# Side-chain swaps in a minibinder against a pilus assembly protein

The target was a pilus assembly protein from Enterobacterales.

Target sequence: MASRSLSAARKVLGLVLCALPWGAAQALIDISPKILVMEADQATVTVINTGDTPEFVNVMLYQLTNPGVVPEEERTVPQGVLKEPSLFATPFRLSLGPRQEKKVQLKALKTPEKERVYRLVVAPEKQASISGTQSNVMLLNLGFNGLVRQLPLNRVATWQHRCGAEGVELEATGTVRVEFSDLRLAGQPVDDFNLYPGTPRRLAAKSLSGKVQDKPFSLQCGAGK

Starting binder sequence: MSDIEEIKKMLEEIRPELEKIFKEHSKNDGDMTPILEVTYNGKRFVAYLTKKGKLVVRPYIKN

Backbone model:
């Protein structure tokens, strides 16, 4: 019986802590900004090696086809499989020395009629390993899942609601997202969200209040509905 | 035990370190999270912590 496998799992946690960028000489890759709003046809994101060892970093761009949902429900399409891509990121690989910064350029291939949203994923090639049982090893890359909003020239943040038997449906009717904050759904606080064109939001209640685009609002589906 | 459940168990053992990383690098605007890319049993997964500390693990992005 390998009692050492259980003790090794605890001791490997200590080694994994040293392999992650916490309190060790392990690189920590960061990006700035973490949310990029593109109002022009070019923009940059800075990739930063905050550690003291050299790192190679992969840069990947995905179009987010249902923006505004919770992360578990997000659907993405890699840039290489899009029929008509509207955004390009370069380079797709960087070499960064200790505490070095380099830029990633984002270039519009076309200007969309409605906001398009992307995930810019930046992650080191170097992996940390965590050992579980003898046959199970988990490899980790700490990356950042940045948001890129490619805005249209004509920017309209309008919305509407529609009442139904089960609750209310919200729809962005313009060209850019609509921001909802400080929300109460049937009197109960709920998380902020953004409503994007093409991704309607269904709420299982007939009243909603809070702020939309930083201005107070309230809606109530009436009894006649 | 599914691969996702095993990954969660192993990540829970390093939760204090994950919480520190995600707090330091998190944006609190609803559109941004740090992300762990996980390779386990030859498959790729994505993992992260929500603002409320829930550990999420899901399969990597599909084509």
């Amino acid at each position: 019986m390998a009692s050492r496998s259980l003790s090794a799992a605890r001791k490997v946690l200590g080694l994994v802590l040293c392999a992650l960028p916490w309190g060790a000489a392990q690189a920590l890759i960061d990006i700035s900004p973490k949310i990029l709003v593109m109002e022009a046809d070019q923009a940059t994101v800075t990739v930063i090696n905050t550690g003291d060892t050299p790192e190679f970093v992969n840069v990947m761009l995905y179009q987010l086809t249902n923006p505004g949902v919770v992360p578990e429900e997000e659907r993405t399409v890699p840039q290489g499989v899009l029929k008509e891509p509207s955004l390009f990121a370069t380079p797709f690989r960087l070499s960064l020395g200790p505490r070095q910064e380099k830029k990633v350029q984002l270039k519009a291939l076309k200007t969309p009629e409605k906001e398009r949203v992307y995930r810019l994923v930046v992650a080191p090639e170097k992996q940390a390993s965590i050992s579980g049982t003898q046959s199970n090893v988990m490899l980790l890359n700490l990356g950042f899942n940045g948001l890129v909003r490619q805005l249209p020239l004509n920017r309209v943040a309008t919305w509407q609601h529609r009442c139904g038997a089960e609750g209310v449906e919200l729809e962005a009717t313009g060209t850019v997202r609509v921001e909802f904050s400080d929300l109460r759904l049937a009197g109960q606080p709920v998380d902020d969200f953004n409503l994007y064109p093409g991704t309607p939001r269904r709420l299982a209640a007939k009243s909603l209040s809070g702020k939309v685009q930083d201005k107070p609002f309230s809606l109530q589906c009436g009894a006649g509905k | 035990m599914s691969d996702i459940e095993e990954i969660k168990k192993m990540l829970e053992e390093i939760r204090p370190e994950l919480e520190k990383i995600f707090k330091e690098h998190s944006k609190n605007d609803g559109d941004m999270t740090p992300i762990l890319e996980v390779t386990y049993n030859g498959k790729r997964f994505v993992a992260y912590l929500t603002k409320k500390g829930k550990l999420v693990v899901r399969p990597y992005i599909k084509n």

Binding was never measured; all structures and outcomes described here came from computational prediction.

Round 1. T39E/Y40D changed the binder's first strand, where T39 paired backbones with target L139, and Y40 hydrogen-bonded to target N136 and lay against V137 and M138. Predicted binding was weaker, and the starting design remained the parent. The variant could not be placed reliably, possibly because two carboxylates suited this largely nonpolar stretch poorly.

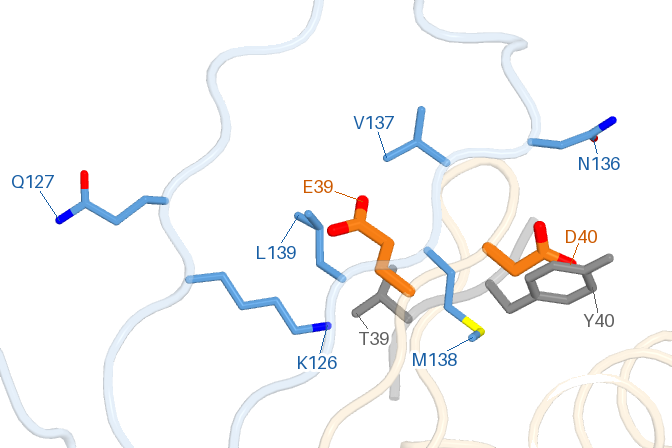
T39E/Y40D is shown near target N136 to L139, with old side chains in gray, new ones in orange and target residues in blue. Each close-up shows one of several predicted models, with close polar atoms joined by dashes; the text follows the consensus of the predictions, so the two can differ.

Round 2. K27D/T33F replaced a loop lysine that had no stable target contact and a first-strand threonine that paired backbones with target N145. The variant was predicted to bind much more tightly and became the parent. F33 kept the pairing and added packing against target P71 and N145, while D27 only grazed target I35. In the binder's helix, E13 gained a hydrogen bond to target T133, and M10 left target I130 for N136 and V137. Burial of the new ring was a plausible cause, although neither swap was tested alone.

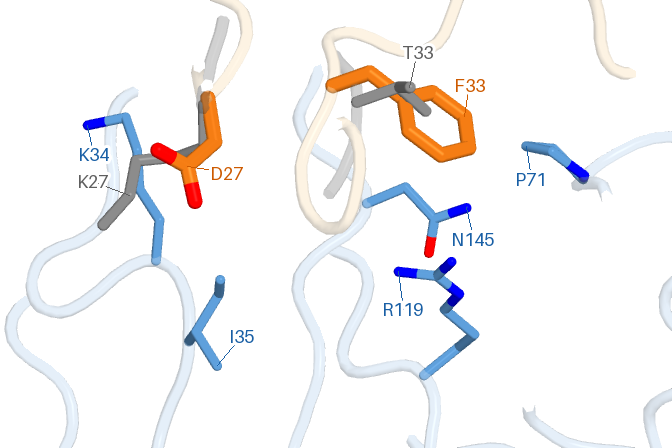
K27D/T33F is shown with target I35, P71, R119 and N145.

Round 3. I35S/N63Q altered the first strand and the C-terminus. Binder I35 had paired backbones with target G143 and rested on G143 and N145, while N63 had contacted target M60 and Y62. The swaps were expected to hurt greatly and were dropped. S35 kept the pairing and hydrogen-bonded to target N145, and Q63 merely brushed target T76 and P78. The new polar bond apparently could not repay the packing lost at the two sites.

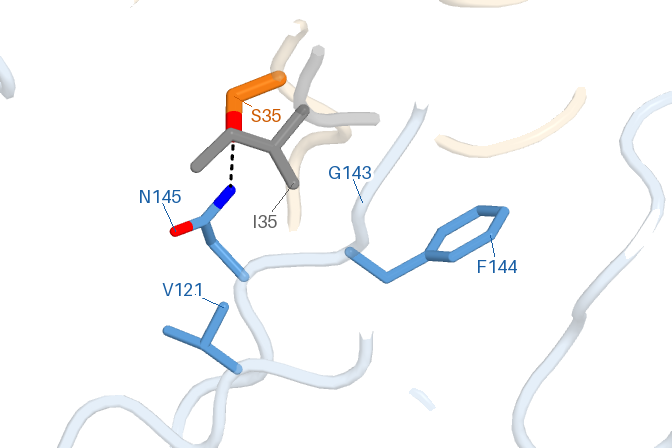
Binder swap I35S is shown with target V121 and G143 to N145.

Round 4. L36M/Y40N replaced a first-strand leucine that lay against target L140 and L142, along with the tyrosine covering target N136 to M138. Predicted binding was far weaker, and the parent was kept. No dependable binding arrangement emerged. Asparagine probably covered too little of the tyrosine's surface, and flexible methionine may have fitted less well than branched leucine.

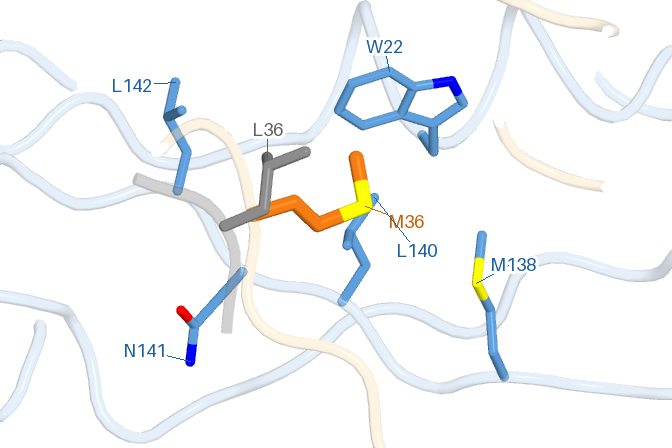
L36M is overlaid on the parent's pose near target M138, L140 and L142.

Round 5. E13D/T39I shortened the helix glutamate that bonded to target T133 and removed the hydroxyl of T39, a residue that hydrogen-bonded to target Q127 in this parent. The variant was predicted to bind much more weakly and was set aside. D13 had no lasting contact, and I39 kept its pairing and packing with target L139 but lost the Q127 bond. Both the glutamate's reach and the threonine's polarity may therefore have mattered.

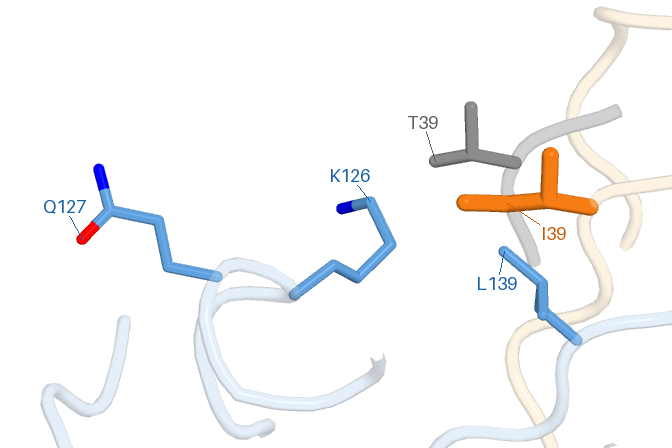
T39I is shown with target K126, Q127 and L139.

Round 6. Y40R/K52R put arginine in place of the tyrosine on target N136 to M138 and of a loop lysine salt-bridged to target D191. Predicted binding fell sharply, so the parent stood. The model could not settle on a placement for this variant. Since K52R preserved the charge, exchanging an aromatic ring for a charged group at binder position 40 seemed the likelier cause.

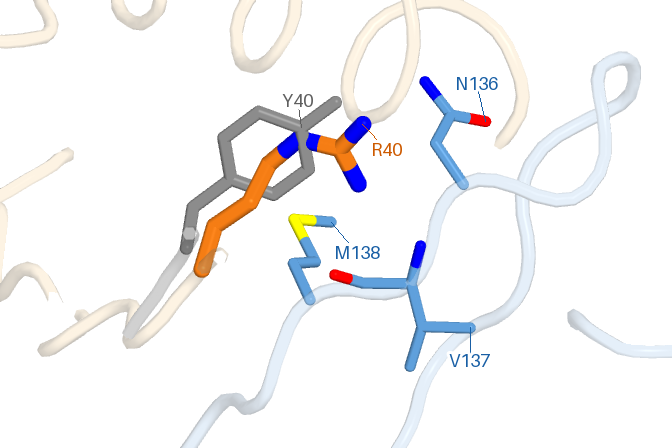
Y40R is overlaid on the parent's pose beside target N136, V137 and M138.

Round 7. I21L/D31H changed a helix residue that touched target W22 and L142, and a loop aspartate that contacted target I35, R119 and L147 and formed a salt bridge with R177. The pair was expected to hurt substantially and was not kept. L21 retained only target L142. H31 held the aspartate's other contacts and added a backbone bond to target L147, but lost the salt bridge. A mostly neutral histidine was probably a poor partner for arginine, though the lost W22 contact may also have counted.

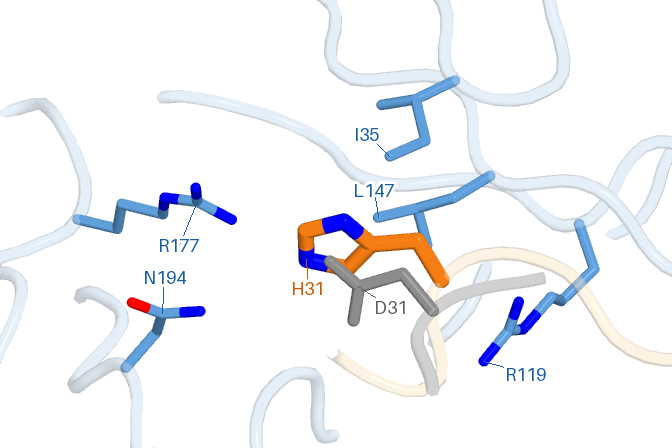
D31H is shown with target I35, R119, L147 and R177.

Round 8. L36Q/Y60L exchanged the leucine on target L140 and L142 and a loop tyrosine that only skimmed target M60 and Y62. Predicted binding was much weaker, leaving the parent in place. The binder shifted, Q36 hydrogen-bonded to the backbone of target G143, and L60 made no consistent contact. A polar amide was probably unable to replace the hydrophobic packing against the target's leucines.

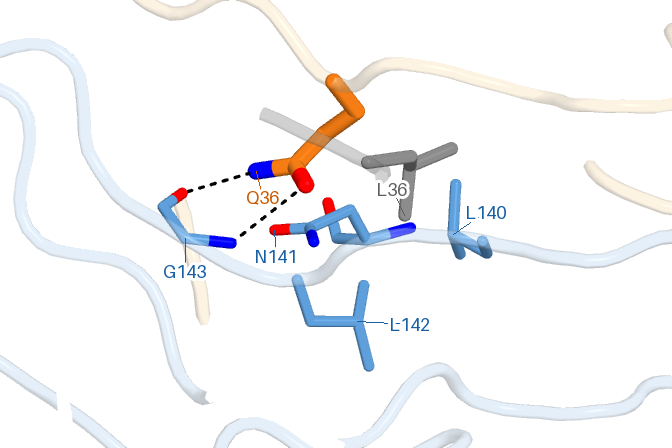
L36Q is shown with target L140 to G143.

Round 9. E13D/L36N again changed the glutamate bonded to target T133 and the leucine on target L140 and L142. The variant was predicted to bind far more weakly and was discarded. The binder moved: D13 lost its contact, N36 met target A123, and binder I21 came away from target L142. This suggested that L36 helped to keep the helix seated as well as the strand, although E13D could have contributed.

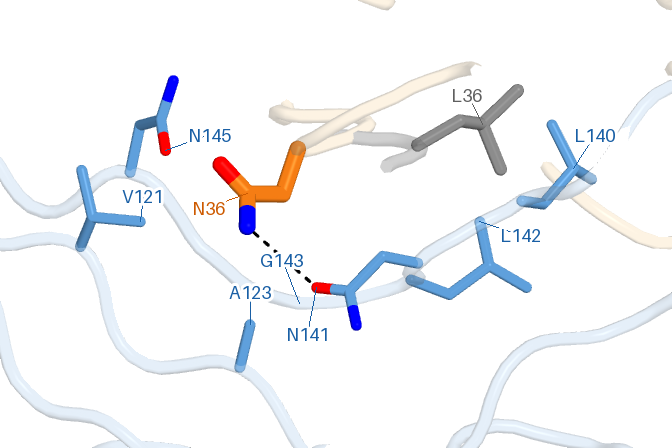
L36N is shown with target A123, L140 and L142.

Round 10. E37F/N63Q replaced a first-strand glutamate, which touched target A123 and hydrogen-bonded to N141 and Q127, and the terminal asparagine on target M60 and Y62. These swaps were expected to hurt badly and were rejected. F37 lay against target V121, A123 and N141, but of the hydrogen bonds it kept only the backbone pairing with N141. Q63 made just glancing contact with target T76 to P78. The added nonpolar surface seemingly did not offset these losses.

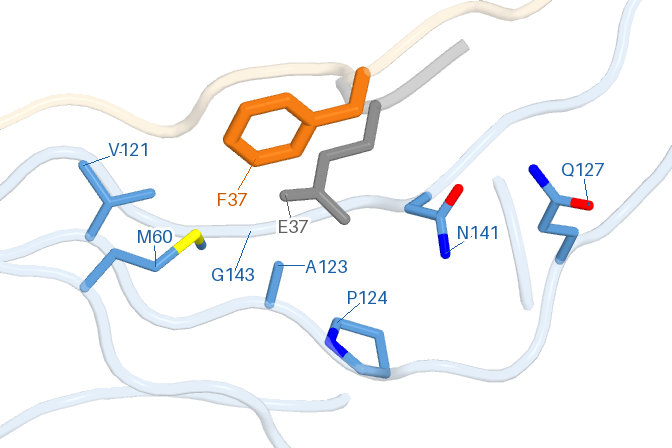
E37F is shown with target V121, A123, Q127 and N141.

Round 11. L36T/K54D changed the leucine on target L140 and L142 and a third-strand lysine that lightly touched target E72. Predicted binding was far weaker, and the parent was retained. No trustworthy pose was obtained. Threonine may have been too short and polar for the leucine patch, and D54 may have been repelled by target E72.

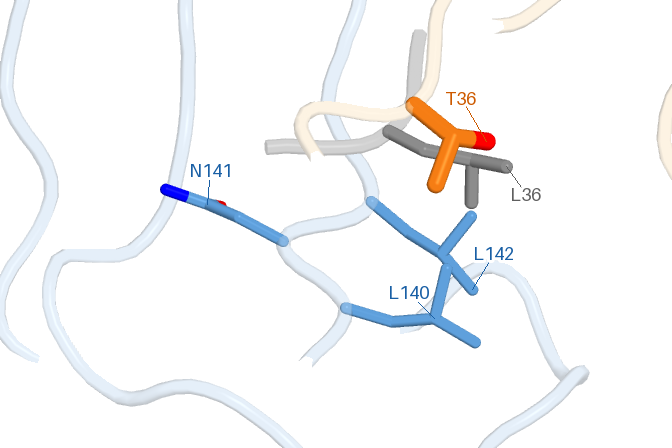
L36T is shown with target L140, N141 and L142.

Round 12. Y48F/R58K altered the second and third strands. Y48 had rested on target P71 and hydrogen-bonded to the backbone of P71 and E72, while R58 had scarcely reached target P71 and E74. Predicted binding was stronger, and this variant became the parent. F48 sat against target P71 and E72, and K58 now bonded to the E72 backbone. The swaps may have worked together, with the ring supplying packing and the lysine taking over part of the lost hydroxyl's role.

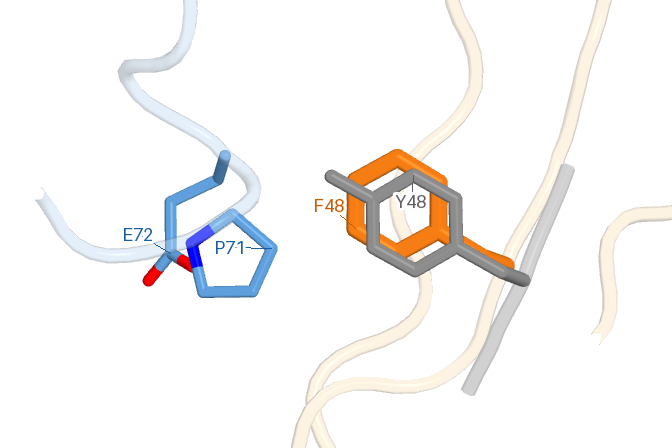
Y48F is shown with target P71 and E72.

Round 13. K20E/E37F reversed the charge of a helix lysine with no regular target contact and replaced the glutamate beside target A123, Q127 and N141. The variant was predicted to bind much more weakly than the new parent and was dropped. E20 found no partner. F37 reached target M60, V121 and A123 but again kept only its backbone pairing among the hydrogen bonds. The resemblance to round 10 pointed to the loss of E37's polar contacts as a likely cause.

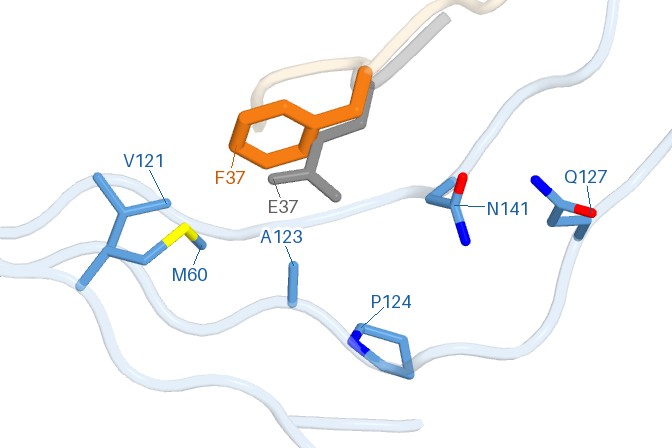
E37F is shown with target M60, V121, A123 and N141.

Round 14. L36A/N63Q trimmed the leucine on target L140 and L142 and lengthened the asparagine on target M60 and Y62. The combination was expected to hurt severely and was not carried forward. The binder's position became uncertain. Alanine presumably left a gap over the target's leucines, and Q63 may have lost its packing, as it had before.

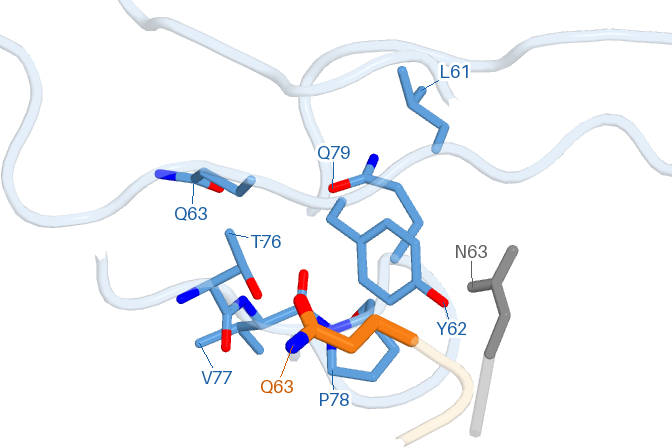
Binder swap N63Q is overlaid on the parent's pose near target Y62, T76 and P78.

Round 15. K20E/I35S changed the helix lysine that lacked a target partner and the strand isoleucine lying across target G143, F144 and N145. Predicted binding was much weaker, and the parent was kept. The binder shifted, E20 touched target A24, and S35 retained only its backbone bond to target G143. Together with round 3, this suggested that binder position 35 needed nonpolar bulk in addition to strand pairing.

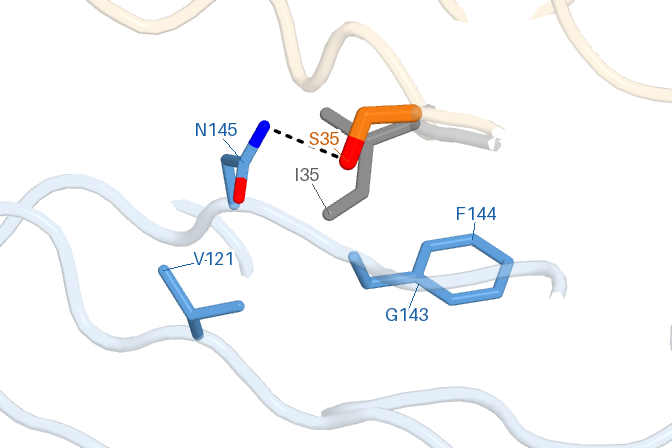
Binder swap I35S is shown beside target G143, F144 and N145.

The best design overall came from round 12. It carried K27D/T33F/Y48F/R58K and was predicted to bind much more tightly than the starting design, through a confidently modelled interface.

Final binder sequence: MSDIEEIKKMLEEIRPELEKIFKEHSDNDGDMFPILEVTYNGKRFVAFLTKKGKLVVKPYIKN

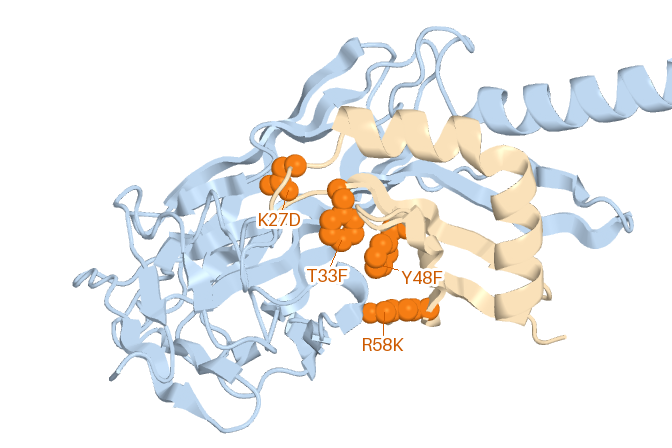
The final complex is shown with the target in pale blue, the binder in pale orange and the K27D/T33F/Y48F/R58K side chains as orange spheres.

The predictions favored a binder whose first strand paired, through positions 33, 35, 37 and 39, with the backbone of target N145, G143, N141 and L139. Along that strand they favored an aromatic ring at 33, isoleucine at 35, leucine at 36 against target L140 and L142, hydrogen-bonding glutamate and threonine at 37 and 39, and tyrosine at 40 over target N136 to M138. Around it, the preferred design had E13 reaching target T133, D31 paired with target R177, F48 and K58 at target P71 and E72, and N63 on target M60 and Y62.

The predictions disfavored smaller or polar residues at binder positions 35 and 36, charged or small polar residues at 40, nonpolar replacements at 37 and 39, and loss of the charge at 31. Even the conservative E13D, L36M and N63Q appeared only in variants with weaker predicted binding. Because every swap was made alongside another, these preferences remained inferences, best supported at positions 36 and 40, where several different replacements pointed the same way.